# Tuning a nanobody against a Bacilli DUF4176 protein

The target is a protein from Bacilli containing DUF4176, a domain of unknown function.

Target sequence: MLPIGSVVYLKEGNQKLMILNRAPLLTVNGMQKYVDYSACEFPKGLVPEEVYYFNEEDIDKVIYMGLQDEDEKRFEELYNVWRKENETRIPQAKIVKNSSGNIELQ

Starting nanobody: EVQLQASGGGLVQAGGSLRLSCAASGSISAIQVMAWYRQSPGKERELVAKSDFGGTSYADSVKGRFTISNDAAKNTVDLQMNSLKPEDTAVYYCNAVILSPRGRGFLEYKVWGQGTQVTVSS

Predicted structure:
């Protein structure tokens, strides 16, 4: 799990993104699901309604690793407990390329 | 890109009912929020009803009279308007917060539909 403040490129993307949140919730086909990250454009910063959502597997490169301190370690431990307790009720949404080459959220 | 089409407006007597519908088309992205706004002459656009995963919410002036409902399979949201008053006369607009692909990720943004006129006569 990448800490907040990490800067990445996505696969098939050309925009630097800075990670803001871990496990944000989305509505997908009427169901609540999570993805690994939300992010803003780097170095632009957070602009309302310009937030990106993706999973670890969708990352091409990690350019910068954010701060990893005791609070970050505690957050990661709590997050892993939450995922195990909720994985059936709140599944992970997947970002897939369909047969037409279009990117879908499943 | 995603387009929103609002329909169902018209002229109705006070105390009557109308059902507005908003359909999203041209998108393979997920819809996060659907909402209805209205704008009366000389006033600013105001939120009337909102539907998201957390449920529904309403402006105080319409609580108990209006009901927002959605059909996720058809990407539509309806606004059932009962016990209509002349004060409800306005152009009604639907709005959505949607996700659009950006590389192997999604960008969140807002889309507005064209308005539909609702006129309530006394």
């Amino acid at each position: 799990m990448l800490p907040i403040g990490s800067v990445v490129y996505l696969k098939e993307g050309n925009q630097k993104l800075m990670i803001l949140n871990r496990a944000p919730l989305l509505t997908v086909n009427g169901m609540q699901k999570y993805v690994d990250y939300s992010a803003c454009e780097f170095p632009k910063g957070l602009v309302p309604e310009e937030v990106y959502y993706f999973n670890e597997e969708d990352i091409d490169k990690v350019i910068y690793m954010g701060l990893q301190d005791e609070d970050e370690k505690r957050f990661e431990e709590l997050y892993n407990v939450w995922r195990k307790e909720n994985e059936t009720r709140i599944p992970q949404a997947k970002i897939v390329k369909n047969s037409s080459g279009n990117i879908e959220l499943q | 890109e995603v387009q929103l089409q609002a329909s169902g407006g018209g002229l109705v007597q006070a105390g009557g009912s109308l059902r507005l519908s908003c359909a999203a088309s041209g998108s393979i992205s997920a819809i996060q929020v659907m909402a209805w706004y209205r704008q009366s002459p000389g006033k600013e656009r105001e939120l009337v009803a909102k539907s998201d995963f957390g449920g529904t919410s309403y402006a105080d002036s319409v609580k108990g009279r209006f009901t927002i409902s959605n059909d996720a399979a058809k990407n539509t949201v309806d606004l059932q308007m009962n016990s209509l008053k002349p004060e409800d006369t306005a152009v009604y607009y639907c709005n959505a917060v949607i996700l659009s692909p950006r590389g192997r990720g999604f960008l969140e943004y807002k889309v507005w539909g064209q308005g539909t006129q609702v006129t309530v006569s006394s």

The site on the target includes a strand running from Val51 to Phe54, the loop residues Glu49 and Glu50 leading into it, and nearby patches around Lys11, Leu26 and Ile95. The nanobody reaches it mainly through CDR3, with help from CDR1 and CDR2. Numbering is sequential along each chain, not by an antibody scheme.

All structures and binding effects here come from computer modelling, not measurement. Each mutant is built on and compared with the template, the best design so far.

## 1. G103R + R104K

The CDR3 pair G103R + R104K is strongly disfavored by the calculation. In the template, Gly103 grazes the target, while Arg104 forms a salt bridge with target Glu12 and a backbone hydrogen bond with Lys11. The mutant cannot be placed reliably. Crowding at 103 or lysine's shorter reach could be responsible.

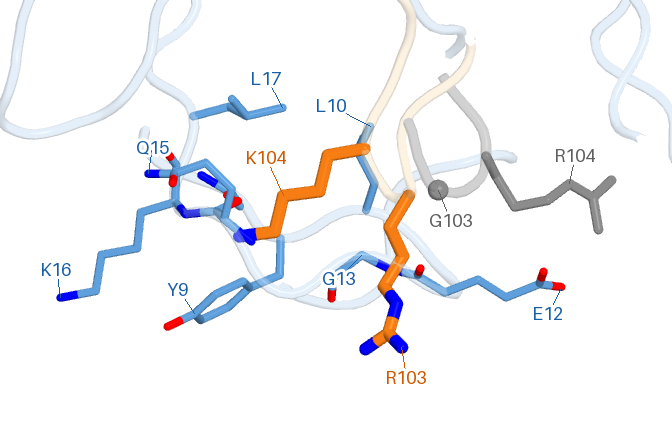
G103R + R104K laid onto the template's pose near target Leu10, Glu12 and Gly13, with old side chains gray, new ones orange and target residues blue. Each close-up shows one of several predicted models, with close polar atoms joined by dashes; the text goes by what most predictions agree on, which may be fewer bonds.

## 2. S29A + K110S

With S29A in CDR1 and K110S in CDR3, the nanobody is expected to be a stronger binder. Ser110 keeps the lysine's contact with target Glu49 and adds a hydrogen bond to it. Ala29 brushes target Leu105, where serine had no steady partner. Either could help, and both enter the template.

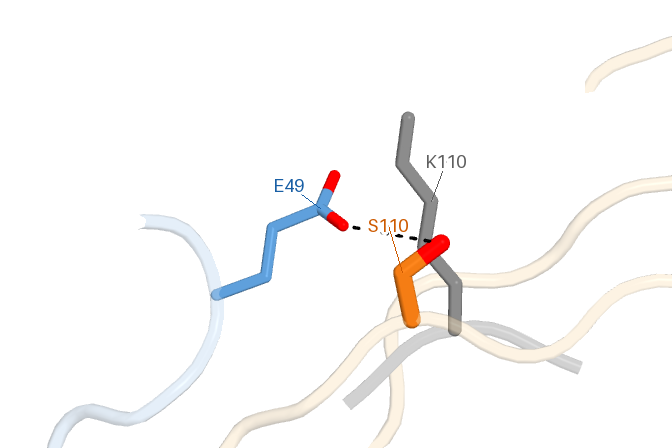
K110S beside target Glu49.

## 3. P101R + F106N

P101R + F106N, both in CDR3, is expected to be a much weaker binder. Pro101 only skims target Ile103, but Phe106 nestles among target Ile95, Ile103, Glu104 and Leu105. No dependable complex emerges, perhaps because polar asparagine suits that largely hydrophobic patch poorly.

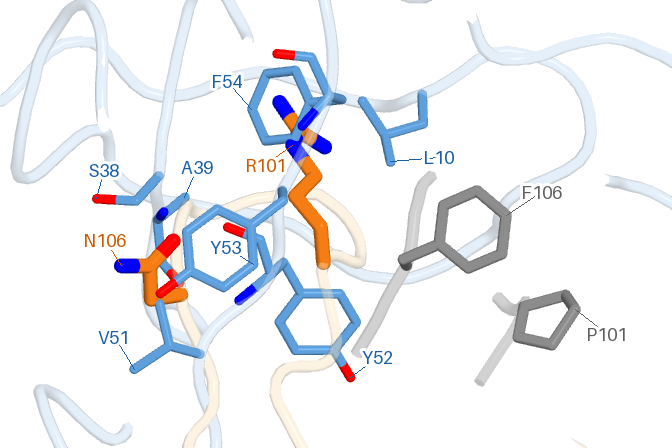
P101R + F106N laid onto the template's pose, with target Leu10 and Val51 to Phe54.

## 4. L99S + Y109F

The calculation heavily disfavors L99S + Y109F in CDR3. Leu99 rests against target Leu26 and Tyr53, whereas Tyr109 hardly reaches Glu49. The mutant's pose is uncertain, but losing leucine's hydrophobic bulk is a plausible cause.

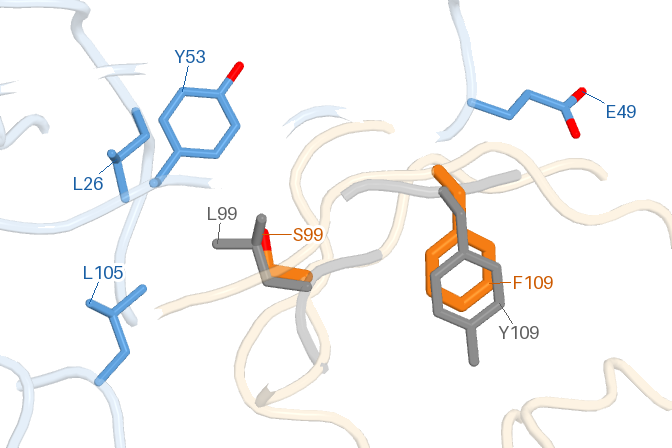
L99S + Y109F with target Leu26, Glu49 and Tyr53.

## 5. F106Y + L107I

Two conservative CDR3 changes, F106Y + L107I, give a much weaker predicted binder. Tyr106 keeps phenylalanine's contacts and adds hydrogen bonds to the backbone of target residues 103 to 105. Ile107 still meets target Glu50 and Tyr52 but loses leucine's contact with Val51, and the binder's Arg104 switches its salt bridge from Glu12 to Asp58. Extra hydrogen bonds do not guarantee a better design.

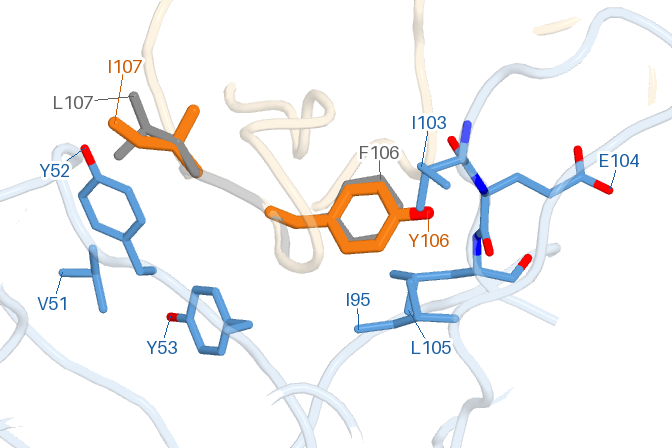
F106Y + L107I with target Val51 to Tyr53, Ile95 and Ile103 to Leu105.

## 6. L107Y + Y109N

L107Y + Y109N, also in CDR3, is disfavored by the calculation. Tyr107 likewise loses target Val51, while Asn109 stays at the fringe of Glu49. The binder's Arg104 again turns to Asp58, and its Arg102 gains a hydrogen bond to target Tyr52. Leucine's shape may simply fit this strand better.

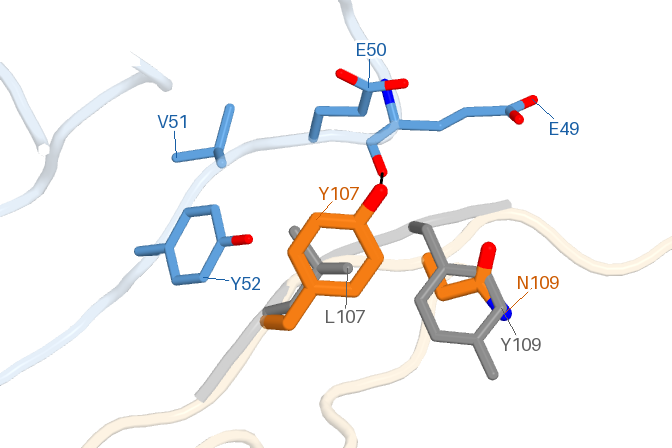
L107Y + Y109N along target Glu49 to Tyr52.

## 7. F53L + G105R

Combining F53L in CDR2 with G105R in CDR3 is expected to weaken binding sharply. The template's Phe53 leans on target Met31 and Gln32, and its Gly105 lies close to target Leu10, Tyr53, Phe54 and Ile95. The mutant finds no convincing pose, possibly because arginine has no room there.

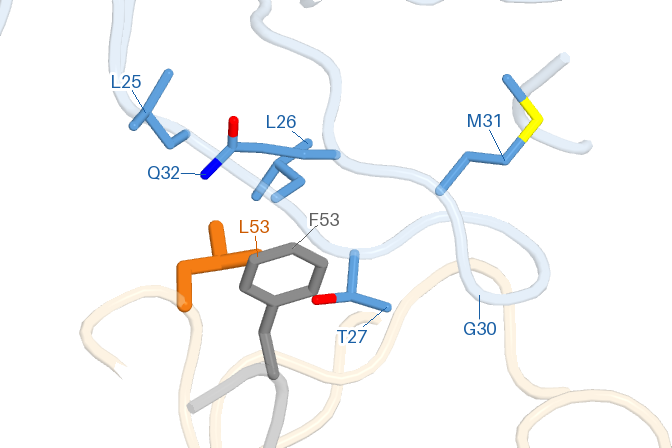
F53L near target Thr27, Met31 and Gln32.

## 8. E108Q + Y109H

E108Q + Y109H in CDR3 is favored by the calculation. Gln108 retains glutamate's backbone hydrogen bond with target Val51 and its contact with Tyr53, though not the backbone bond with Glu50. His109, like tyrosine, only brushes Glu49. The contacts show no clear gain, but removing a negative charge near target Glu49 and Glu50 may ease repulsion. Both changes are carried forward.

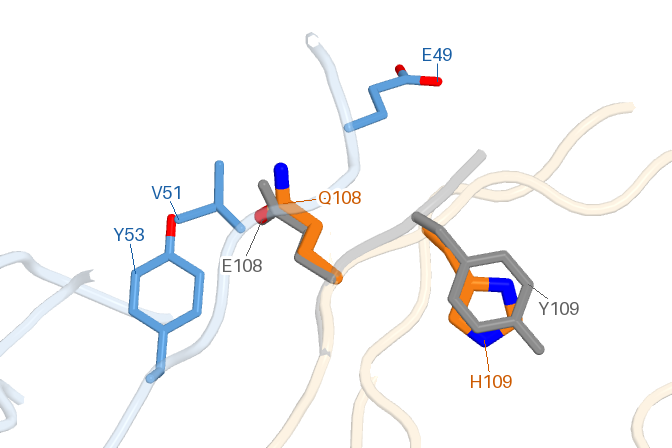
E108Q + Y109H with target Glu49, Val51 and Tyr53.

## 9. F53Y + Q108V

F53Y in CDR2 plus Q108V in CDR3 yields a weaker predicted binder. Tyr53 in the nanobody adds a contact with target Thr27, and Val108 adds packing against Glu49 and Val51 while keeping its backbone bond. The binder's Pro101, however, slips off target Ile103. These shifts do not clearly explain the decline.

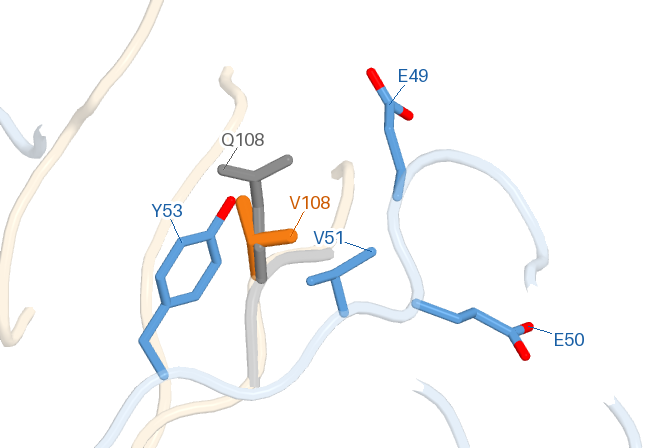
Q108V with target Glu49 to Val51 and Tyr53.

## 10. L99I + R104S

The CDR3 mutant L99I + R104S is strongly disfavored by the calculation. Ile99 holds target Tyr53 but loses Leu26. Ser104 hydrogen-bonds to the backbone of target Lys11 and Asp58, yet gives up arginine's salt bridge with Glu12 and its packing against Glu12 and Asp58. Both changes shrink the contact surface, so either may be costly.

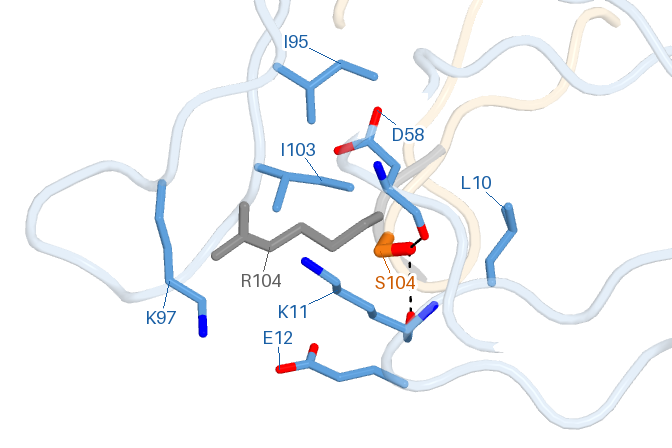
R104S among target Lys11, Glu12 and Asp58.

## 11. L99R + L107F

A much weaker binder is expected from L99R + L107F in CDR3. The template's leucines cover target Leu26 and Tyr53 (from 99) and Glu50 to Tyr52 (from 107). The mutant has no trustworthy pose; a charge at one hydrophobic contact and a bulky ring at the other may both fit badly.

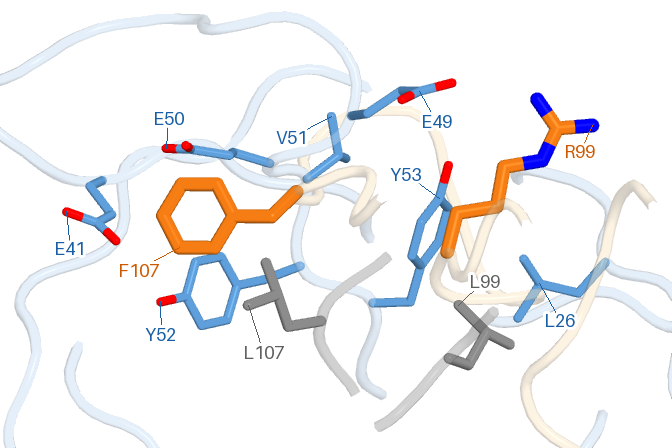
L99R + L107F laid onto the template's pose, with target Leu26 and Glu49 to Tyr53.

## 12. P101R + R104W

The calculation disfavors P101R + R104W in CDR3. Arg101 touches target Ile103, as proline does. Trp104 spreads onto target Ile95, Lys97 and Ile103 but loses the backbone bond with Lys11 and the salt bridge with Glu12. Broader packing may not replace those polar links, though losing proline's rigidity could also matter.

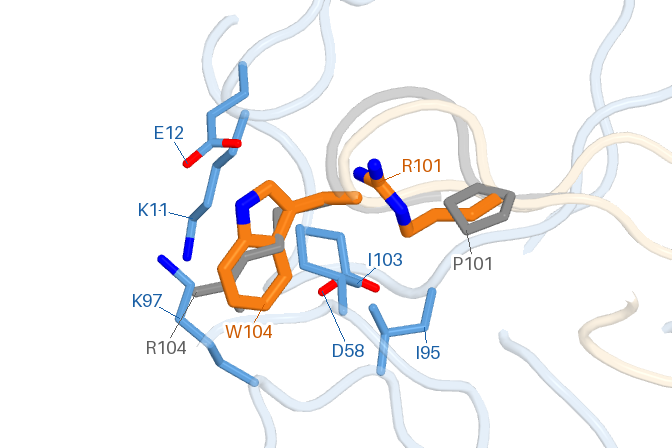
P101R + R104W with target Lys11, Glu12, Asp58, Ile95, Lys97 and Ile103.

## 13. Q32L + R102Y

With Q32L in CDR1 and R102Y in CDR3, binding is expected to be weaker. Tyr102 keeps target Tyr52 and reaches Leu10 and Gly13, hydrogen-bonding to the backbone of Asn14 and Gln15. But leucine cannot make glutamine's hydrogen bond to the backbone of target Thr27, and the binder's Leu99 and Phe53 lose target Leu26 and Gln32, respectively. Loosening on that side may outweigh the gains.

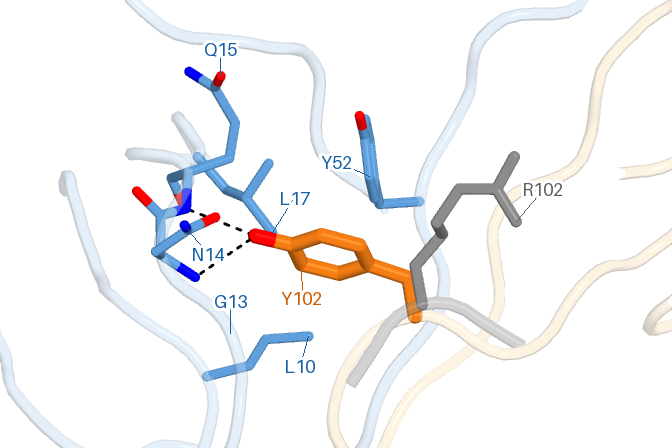
R102Y with target Leu10, Gly13 to Gln15 and Tyr52.

## 14. F53S + V97A

F53S in CDR2 with V97A in CDR3 is disfavored by the calculation. Ser53 abandons the ring's contacts with target Met31 and Gln32 and just grazes Thr27. Neither residue at 97 steadily touches the target, so the lost packing is the more visible explanation.

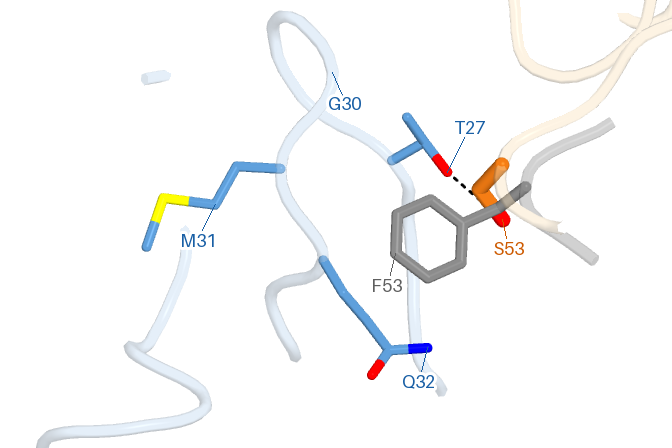
F53S with target Thr27 and Gly30 to Gln32.

## 15. F53W + L107I

Pairing F53W in CDR2 with L107I in CDR3 makes a far weaker predicted binder. Trp53 preserves the contacts with target Met31 and Gln32. Ile107 again loses target Val51, and the binder's Arg104 again trades Glu12 for Asp58. The echo of mutant 5 casts suspicion on isoleucine, which branches closer to the backbone than leucine.

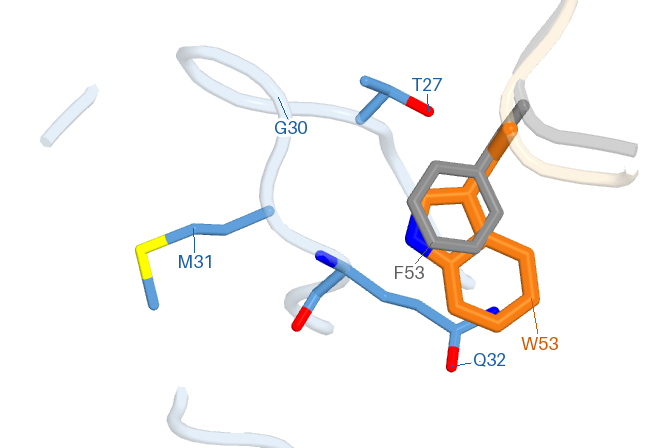
F53W with target Thr27 and Gly30 to Gln32.

## 16. V33A + F106L

V33A in CDR1 plus F106L in CDR3 is expected to be a stronger binder. Leu106 keeps the backbone bond with target Tyr53 and the packing against Ile95 and Leu105, while releasing Ile103 and Glu104. Position 33 has no steady target contact before or after. The binder's Phe53 gains target Thr27, and its Arg104 loses the Glu12 salt bridge, which therefore seems dispensable. Smaller side chains may let the loops settle better. Both changes join the template.

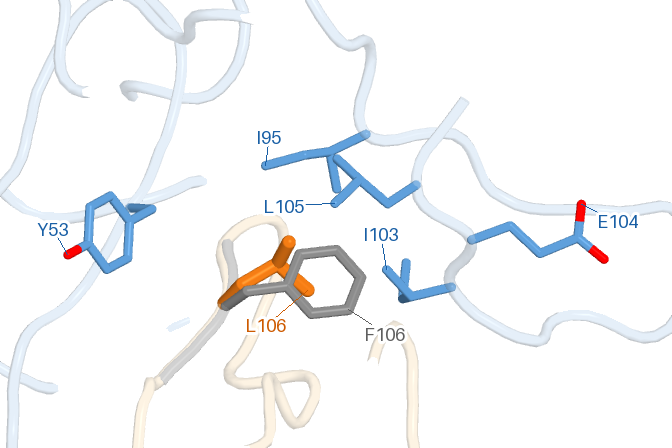
F106L with target Tyr53, Ile95 and Ile103 to Leu105.

## 17. A30S + H109R

A30S in CDR1 and H109R in CDR3 leave the calculated binding about the same. Ser30 sits more firmly against target Leu105, and the binder's Gln108 gains a hydrogen bond to target Tyr53. Arg109, like histidine, remains marginal to Glu49. The template stays as it is.

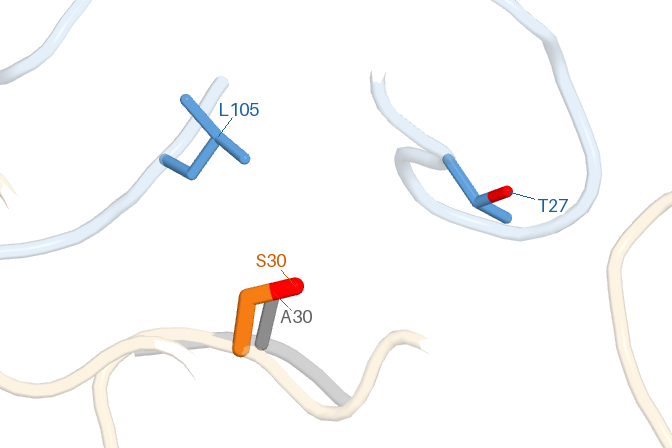
A30S with target Thr27 and Leu105.

## 18. Q32N + L107I

The calculation strongly disfavors Q32N in CDR1 with L107I in CDR3. The shorter Asn32 loses the hydrogen bond to target Thr27 and only skims it and Leu26. Ile107 once more misses target Val51, and the binder's Phe53 loses target Gln32. Both changes thin out existing contacts, and their effects cannot be separated.

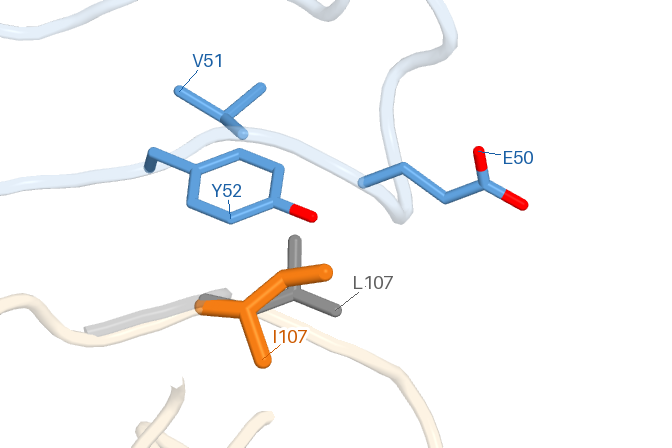
L107I along target Glu50, Val51 and Tyr52.

## 19. L99I + G103Y

L99I + G103Y in CDR3 is expected to bind much more weakly. Tyr103 reaches target Leu10, Glu12, Gly13, Gln15 and Tyr52, far beyond glycine's light touch. Meanwhile, Ile99 has no steady contact left, and the binder's Arg104 loses target Asp58 and its hydrogen bond to the Ile95 backbone. The added bulk may displace the loop.

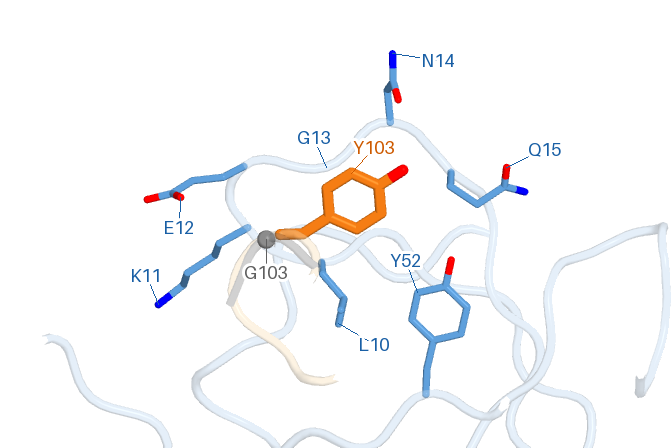
G103Y with target Leu10 to Gln15 and Tyr52.

## What this target wants from a binder

The best design is mutant 16, carrying S29A + V33A + F106L + E108Q + Y109H + K110S. It is expected to be a much stronger binder than the start, although its interface is modelled with only moderate confidence.

Final nanobody: EVQLQASGGGLVQAGGSLRLSCAASGSIAAIQAMAWYRQSPGKERELVAKSDFGGTSYADSVKGRFTISNDAAKNTVDLQMNSLKPEDTAVYYCNAVILSPRGRGLLQHSVWGQGTQVTVSS

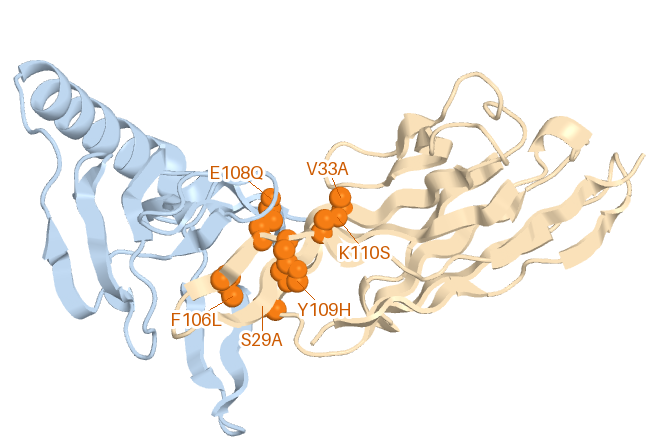
The final complex, with the target pale blue, the binder pale orange and the changed side chains as orange spheres.

The predictions favor a CDR3 that pairs with the target's strand, using backbone hydrogen bonds from binder positions 106 and 108 to target Tyr53 and Val51. Around these, they favor leucines: Leu99 against target Leu26 and Tyr53, Leu106 against Ile95 and Leu105, and Leu107 along Glu50 to Tyr52. Near the target's acidic Glu49 and Glu50, neutral Gln108 and small, polar Ser110 do well, while position 109 appears more tolerant.

Elsewhere on the binder, the predictions favor keeping Arg104 against target Lys11, Glu12 and Asp58, Gln32 for its hydrogen bond to the Thr27 backbone, and an aromatic Phe53 beside target Thr27 and Gln32.

Changes always came in pairs, so these assignments are inferences. The predictions argue most consistently against replacing Leu99 or Leu107, even with isoleucine, and also against polar groups at 106 and bulk in place of Gly103 or Gly105. New contacts seldom appear to pay when established ones are lost.